Client: The target is fumarate hydratase from Enterobacterales, possibly just one domain of it: MDTDDQRREQVDQEVGCAVRRLIEENKAIDRDHLVAMLQLIQRDEAGTPREAALAAAAQLVALGK
The starting antibody Fv, numbered sequentially along each chain (H: heavy, L: light), is: VH: EVQLVESGGGLVQPGGSLRLSCVASGFTFSDDGMNWVRQAPGKGLEWLSYINGDGNKAYYADSVKGRFTISRDNAKNSMYLQMNSLRAEDTAVYYCVRVERREEDGLLIVLWGSWGQGTLVTVSS VL: DIVMTQSPLSLPVTPGEPASISCRSSQSLTLLDISLVDWYLQKPGQSPQLLIYLSDIRLSGVPDRFSGSGSGTDFTLKISRVEAEDVGVYYCMQYMDARTFGQGTRLEIK

This is the structural model for those sequences.
Amino acid sequence: MDTDDQRREQVDQEVGCAVRRLIEENKAIDRDHLVAMLQLIQRDEAGTPREAALAAAAQLVALGK
Amino acid sequence: EVQLVESGGGLVQPGGSLRLSCVASGFTFSDDGMNWVRQAPGKGLEWLSYINGDGNKAYYADSVKGRFTISRDNAKNSMYLQMNSLRAEDTAVYYCVRVERREEDGLLIVLWGSWGQGTLVTVSS
Amino acid sequence: DIVMTQSPLSLPVTPGEPASISCRSSQSLTLLDISLVDWYLQKPGQSPQLLIYLSDIRLSGVPDRFSGSGSGTDFTLKISRVEAEDVGVYYCMQYMDARTFGQGTRLEIK
Repeated sequence: MDTDDQRREQVDQEVGCAVRRLIEENKAIDRDHLVAMLQLIQRDEAGTPREAALAAAAQLVALGK
Repeated sequence: EVQLVESGGGLVQPGGSLRLSCVASGFTFSDDGMNWVRQAPGKGLEWLSYINGDGNKAYYADSVKGRFTISRDNAKNSMYLQMNSLRAEDTAVYYCVRVERREEDGLLIVLWGSWGQGTLVTVSS
Repeated sequence: DIVMTQSPLSLPVTPGEPASISCRSSQSLTLLDISLVDWYLQKPGQSPQLLIYLSDIRLSGVPDRFSGSGSGTDFTLKISRVEAEDVGVYYCMQYMDARTFGQGTRLEIK
């Protein structure tokens, strides 16, 4: 199986996780809120297997990709 | 001012145990994940372990897994590294490292922005 | 187990001249155009300090003579004009999978 496809899916999963957290916290869903949420999660996950996908997700959303 | 102060280093025989401490100040300790990193004399840096802000997730490098245990006490602004079954190759300066979120050039980033000064562990017969 | 290999390991430089430090990884460190590589400087007698994150973004307070570049498996830190305060050991670090550092490049004034 392609490791790049698995990592891309992990990035998409982290974006989805952050969106659900925003909904749960009654916050607006827009670029700024999503980046902030991803980076809040990343700070708590830096050093775990999730770190790479969270870091990439935050930067991709910040760049509008 | 952010400060991280390591302590508990010293001389220990192979097979022995030692507990390192890192006392933090100048930020809300429980918000941030923390790491231990070591540097053997004349050698490079090696990441050892990570603990998240709540203290309920911990990860280890393969070289220390099963021998070292990271923990934290948020009420005391402290992080610990319990080191068991020490070997000569564990001789190093041990640093505690803070994971923080910082605004840089209009963007938020997550980085290892604060390092302590280190505490020396020597494992020798 | 991503291996980070730096070159050169020792880099004597005349003040005012450029310096270039290479870091190569055993696997790609680029995920959807985001490169998970940071650069640190450890000055003599000090703990490491972050200079460059995500391969090419300079931390505030780091002089603009420092720049980072690269993608995939090849990354470079450049100093356009070396100053005496730049002496120390430079490390690259990846965080694509766990965290590993290069062996370090000792920059010295000759």

Consultant: Every structure and binding outcome here comes from prediction, and none from measurement.

Client: What does H:K57N do?

Consultant: Predicted binding is weaker. In CDR-H2, H:Lys57 forms a salt bridge with the target's Glu45, though it also lies near the like-charged Arg50. The mutant cannot be placed reliably, so its contacts are unknown, but neutral asparagine cannot supply that charge pairing.

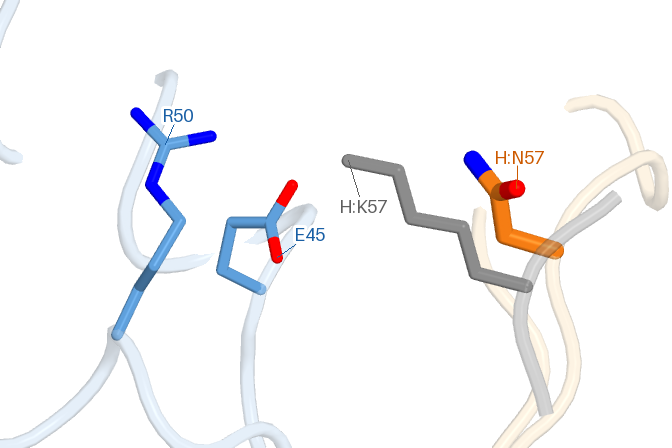
H:K57N is shown by the target's Glu45 and Arg50, with the old side chain gray, the new one orange and target residues blue. In every panel, a dashed line is a polar contact in that particular model; the text counts only contacts that most of the models share.

Client: And L:M96Y, in CDR-L3?

Consultant: It weakens predicted binding. L:Met96 only grazes the target's Ala52, whereas tyrosine lies against Arg7 and hydrogen-bonds to it. Elsewhere, H:Arg101 comes close to the target's Arg43. That repulsion may offset the gain, but the contacts give no firm explanation.

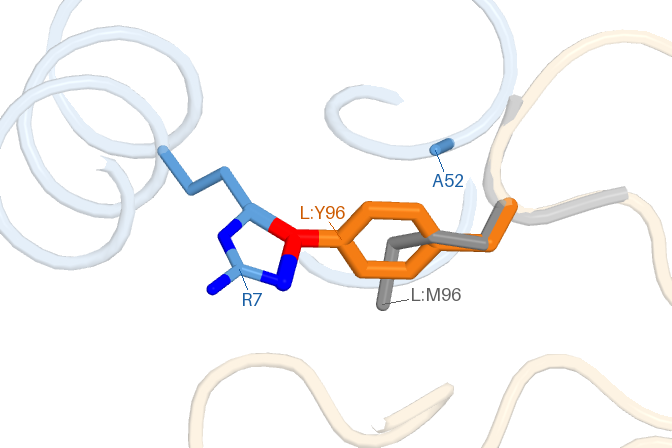
L:M96Y is shown with the target's Arg7 and Ala52.

Client: What about H:G106I/H:V110I, both in CDR-H3?

Consultant: Predicted binding is stronger, and this mutant becomes the parent. H:Gly106 has no consistent contact, but isoleucine there rests against the target's Ala62 and Leu63, and its backbone hydrogen-bonds to Gln39. H:Val110 meets the target's Gln39, Gln42 and Arg43, while H:Ile110 meets Ala46 instead.

The pose shifts too. L:Gln27 gains a hydrogen bond to the target's Arg7, H:Arg101 moves from Gln39 to Arg43, and H:Asp31 and H:Leu108 lose backbone hydrogen bonds. Covering more nonpolar surface plausibly helps, though neither edit can be credited alone.

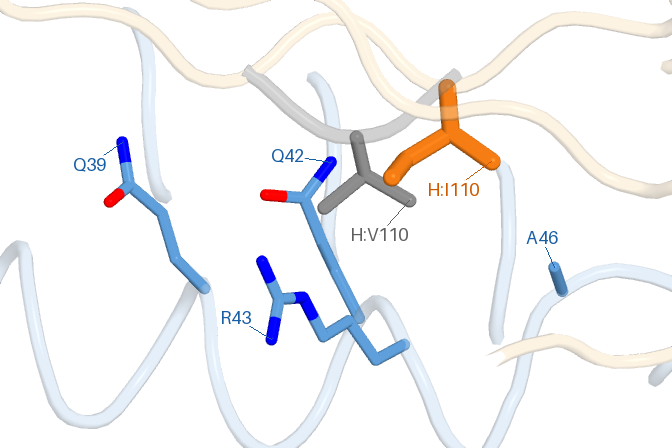
H:V110I is shown with the target's Gln39, Gln42, Arg43 and Ala46.

Client: How does L:D33G fare on that parent?

Consultant: The mutant's predicted binding is weaker. L:Asp33 in CDR-L1 forms a salt bridge with the target's Lys65, while glycine makes no lasting contact, and neighboring L:Ile34 loses the target's Ala55. Small heavy-chain gains apparently cannot make up for the missing charge and a possibly looser loop.

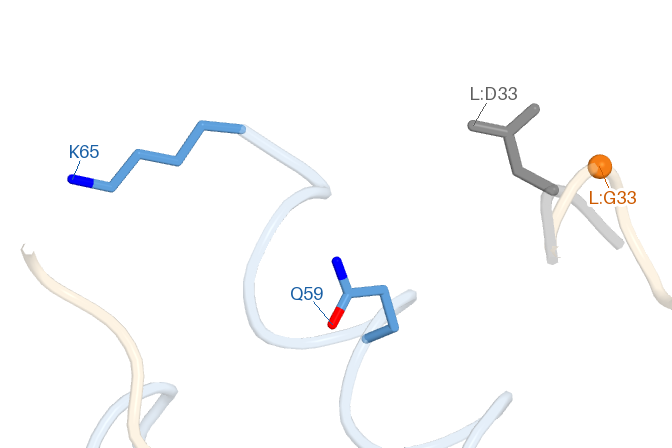
L:D33G is shown with the target's Gln59 and Lys65.

Client: What if H:K57N is made on this parent?

Consultant: Here predicted binding is far weaker. The salt bridge from H:Lys57 to the target's Glu45 disappears, asparagine finds no steady partner, and H:Tyr50 loses touch with the target's Thr48. Both backgrounds suggest that this acidic spot favors a long, positive side chain.

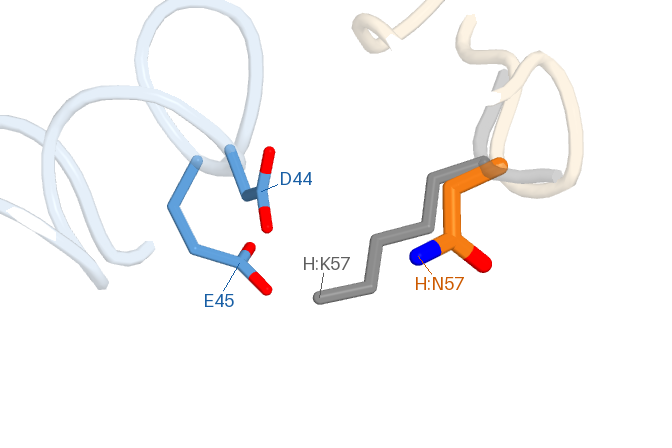
H:K57N is shown with the target's Asp44 and Glu45.

Client: What happens with L:L31P?

Consultant: Much weaker binding is predicted. L:Leu31 in CDR-L1 nestles among the target's Arg7, Arg8, Val11, Ala52 and Ala56, bridging two helices. No dependable pose emerges for the mutant. Proline probably fills that space poorly, and it may also distort the loop.

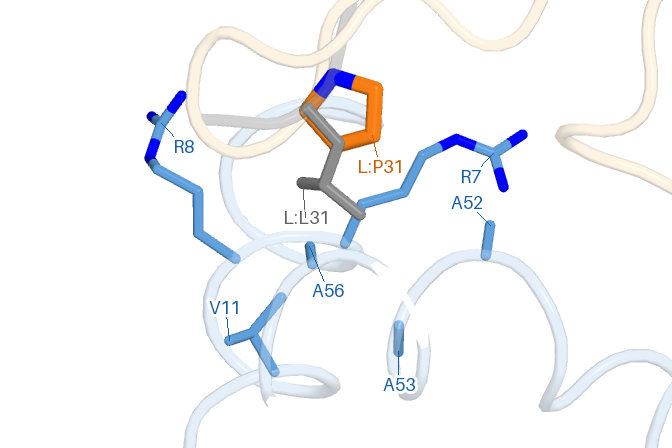
L:L31P is overlaid on the parent's pose, with the target's Arg7, Arg8, Val11, Ala52, Ala53 and Ala56.

Client: And H:V99L/L:R99I?

Consultant: Together they make predicted binding far weaker. H:Val99 in CDR-H3 only brushes the target's Ala46, while L:Arg99 in CDR-L3 forms a salt bridge with Glu51. The mutant's placement is too uncertain to read. Losing the charge pair is a plausible cause, but this mutant cannot separate the edits.

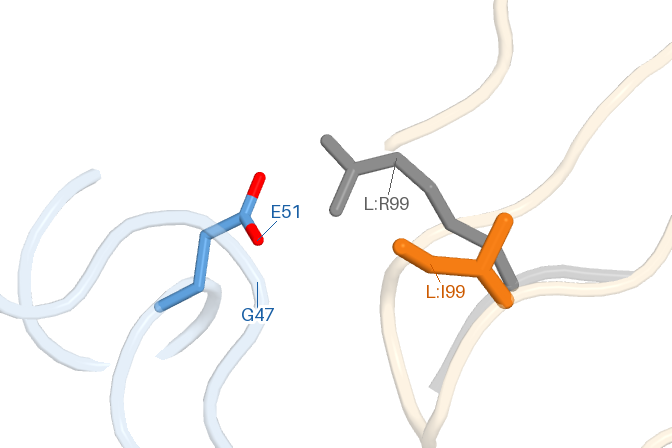
L:R99I is overlaid on the parent's pose, with the target's Gly47 and Glu51.

Client: What does L:R99G do by itself?

Consultant: Predicted binding is again far weaker, with no trustworthy pose. Glycine has nothing to offer the target's Glu51, and removing L:Arg99 alone is enough for a large loss. That points to the salt bridge as an anchor, while leaving the effect of H:V99L unknown.

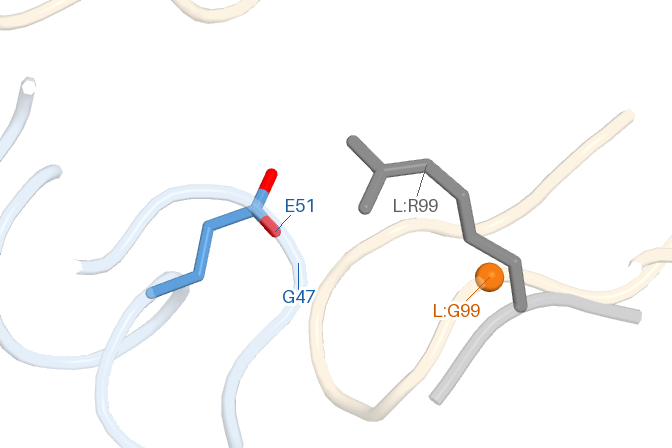
L:R99G is overlaid on the parent's pose, with the target's Gly47 and Glu51.

Client: How about L:L31Y?

Consultant: Binding is predicted to be weaker. Tyrosine keeps the leucine's contacts with the target's Arg7, Ala52 and Ala56, adds Ala53 and hydrogen-bonds to Gln10, but gives up Arg8 and Val11. The pose shifts, and although some hydrogen bonds form elsewhere, H:Tyr50 loses its hold on the target's Ala46, Gly47 and Thr48. Leucine seems to fit this space better than either proline or a bulky ring.

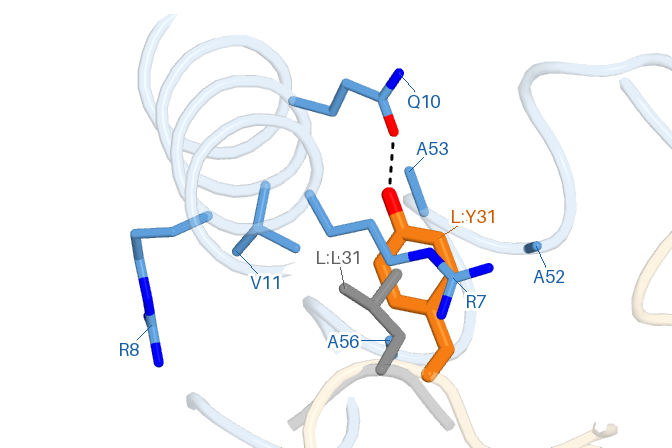
L:L31Y is shown with the target's Arg7, Arg8, Gln10, Val11, Ala52, Ala53 and Ala56.

Client: What comes of L:I34G?

Consultant: It leaves predicted binding much weaker. L:Ile34 in CDR-L1 lies along a target helix at Ala55, Ala56 and Gln59. The mutant has no reliable pose, but glycine would presumably leave that largely nonpolar patch uncovered and make the loop more flexible.

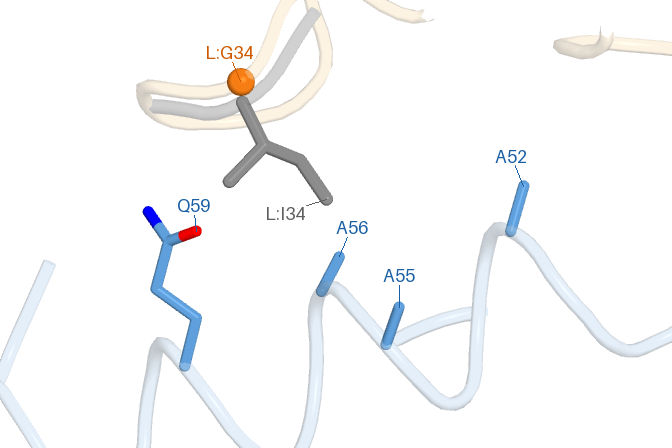
L:I34G is shown with the target's Ala52, Ala55, Ala56 and Gln59.

Client: And L:L36F, in the same loop?

Consultant: This gives stronger predicted binding and becomes the parent. L:Leu36 reaches only the target's Ala52, whereas phenylalanine spans Ala52 and Ala55, taking over the latter from L:Ile34. Small alanines likely leave room for a flat ring against the helix. Elsewhere, H:Asn52 gains a hydrogen bond and H:Lys57 a salt bridge to the target's Asp44, and the L:Leu32 backbone bonds to Gln59, so the benefit may not be purely local.

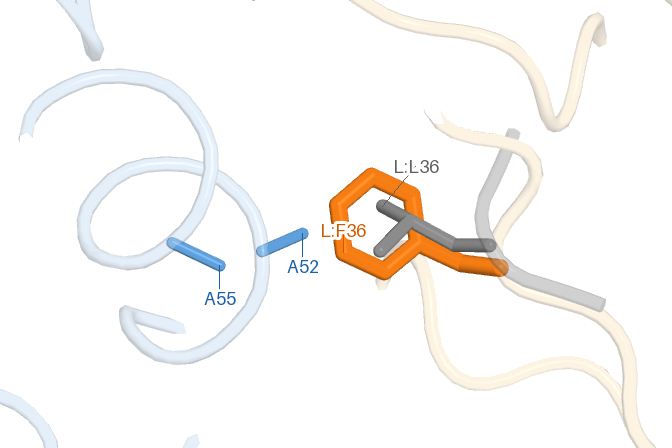
L:L36F is shown with the target's Ala52 and Ala55.

Client: What does L:R99Y do from there?

Consultant: Predicted binding becomes far weaker. Tyrosine hydrogen-bonds to the target's Glu51 and to the backbone of Gly47, which it also touches, but the arginine's salt bridge is gone. H:Tyr50 also loses its bonds to the target's backbone at Asp44 and Ala46. Every replacement for L:Arg99 so far lacks its charge, and neutral hydrogen bonds appear to be a poor substitute.

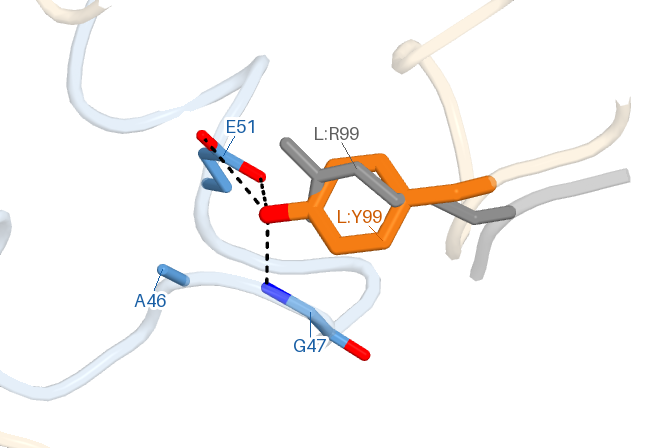
L:R99Y is shown with the target's Ala46, Gly47 and Glu51.

Client: How does H:Y50H/L:I34Y compare?

Consultant: Its predicted binding is much weaker than the parent's. H:Tyr50 in CDR-H2 hydrogen-bonds to the target's backbone at Asp44 and Ala46 and covers Ala46 through Thr48. The shorter histidine keeps only the Ala46 bond and the Gly47 contact.

L:Tyr34 retains the isoleucine's contacts with the target's Ala56 and Gln59, adding Ala55 and a hydrogen bond to Gln59. However, L:Leu32 loses its own bond to that glutamine, and L:Tyr95 leaves the target's Glu51. Either edit, or both, could be responsible.

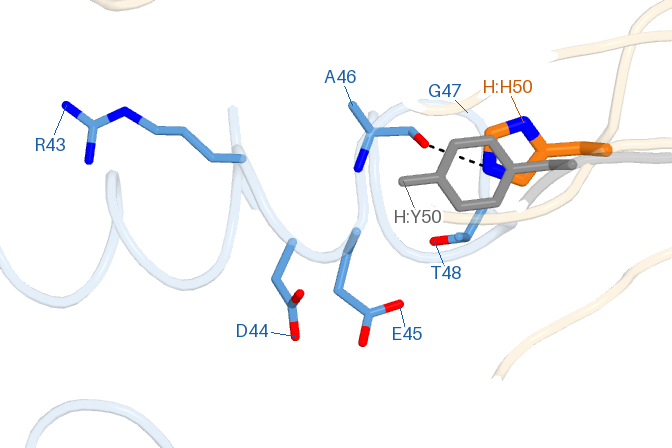
H:Y50H is shown with the target's Arg43, Asp44, Glu45, Ala46, Gly47 and Thr48.

Client: What about L:L32D?

Consultant: Far weaker binding is predicted. Aspartate keeps the backbone hydrogen bond to the target's Gln59 but loses the leucine's contact with Ala56. H:Ile110 also replaces L:Tyr95 against the target's Glu51. A carboxylate is probably costly beside this nonpolar surface, where it sheds water without finding a charged partner.

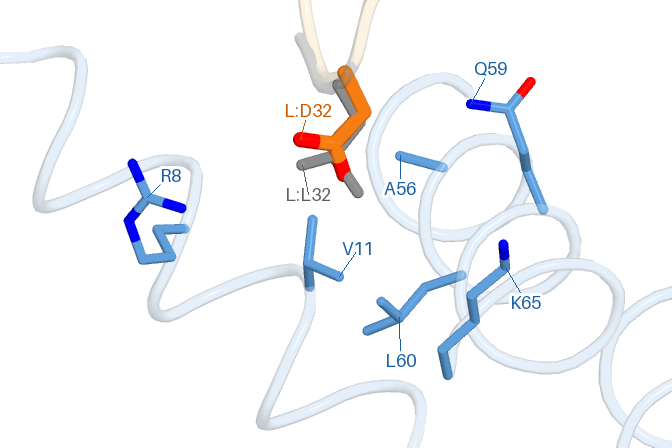
L:L32D is shown with the target's Arg8, Val11, Ala56, Gln59, Leu60 and Lys65.

Client: And H:R101H, in CDR-H3?

Consultant: It strengthens predicted binding, so it is carried forward as the parent. H:Arg101 lies against the target's Arg43, putting positive charges side by side. Histidine, usually neutral, keeps the contact without that repulsion. The relief seems to outweigh the loss of H:Tyr50's hydrogen bond to the target's Ala46 backbone.

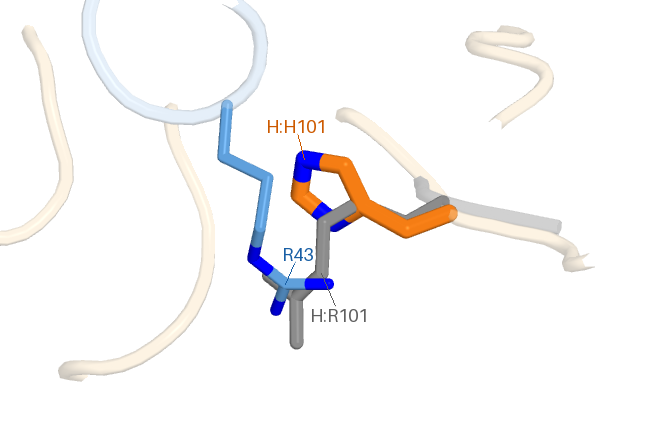
H:R101H is shown with the target's Arg43.

Client: What is the result of H:Y50T/H:N52H?

Consultant: Predicted binding is weaker. H:Tyr50 bonds to the target's Asp44 backbone and covers Ala46 through Thr48, whereas threonine merely skims Ala46 and Gly47. H:Asn52 hydrogen-bonds to the target's Asp44, and histidine leans against that residue and bonds to its backbone instead. H:Lys57 loses its salt bridge to Asp44, although like-charge approaches by H:Lys57 and H:Asp54 also disappear. Thinner coverage of the target's loop may explain the loss, but neither edit is isolated.

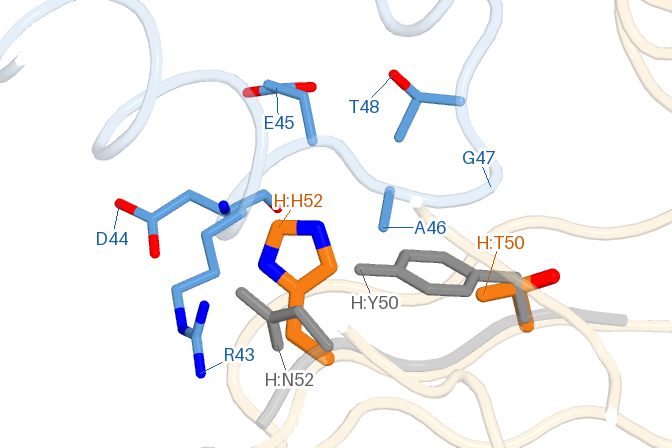
H:Y50T/H:N52H is shown with the target's Arg43, Asp44, Glu45, Ala46, Gly47 and Thr48.

Client: Which design is best overall?

Consultant: The one carrying H:R101H/H:G106I/H:V110I/L:L36F. Its predicted binding is far stronger than the starting antibody's, and its interface is modelled with confidence.
Its sequence is: VH: EVQLVESGGGLVQPGGSLRLSCVASGFTFSDDGMNWVRQAPGKGLEWLSYINGDGNKAYYADSVKGRFTISRDNAKNSMYLQMNSLRAEDTAVYYCVRVEHREEDILLIILWGSWGQGTLVTVSS VL: DIVMTQSPLSLPVTPGEPASISCRSSQSLTLLDISFVDWYLQKPGQSPQLLIYLSDIRLSGVPDRFSGSGSGTDFTLKISRVEAEDVGVYYCMQYMDARTFGQGTRLEIK

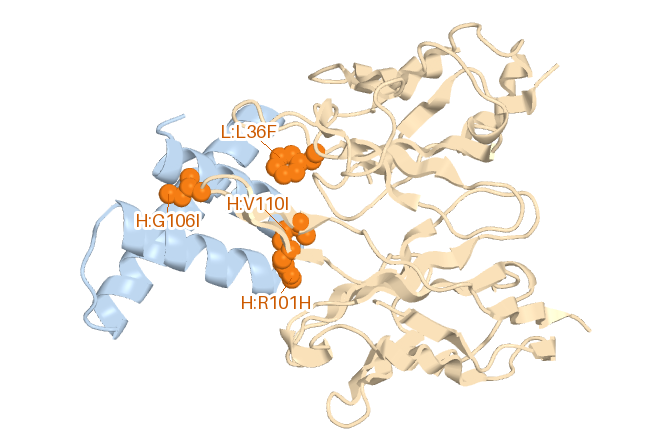
The whole final complex is shown with the target pale blue, the binder pale orange and the side chains that differ from the start as orange spheres.

Client: So what does this target want from a binder?

Consultant: The predictions favor positive side chains facing its acidic residues: H:Lys57 at Asp44 and Glu45, and L:Arg99 at Glu51. Beside the target's Arg43, they prefer H:His101 to arginine.

They also favor hydrophobic cover for the target's alanine-rich helix, from L:Leu31, L:Leu32, L:Ile34 and L:Phe36. H:Ile106 at the target's Ala62 and Leu63 and H:Ile110 at Ala46 are supported as a pair. H:Tyr50 appears to suit the target's loop from Ala46 to Thr48, though it is only ever replaced alongside another edit.

The predictions disfavor neutralizing either positive anchor, putting glycine at L:Asp33 or L:Ile34, proline or tyrosine at L:Leu31, or an acid at L:Leu32. Extra hydrogen bonds are no guarantee either: tyrosines replacing L:Leu31, L:Met96 and L:Arg99 all form new ones, yet each weakens predicted binding.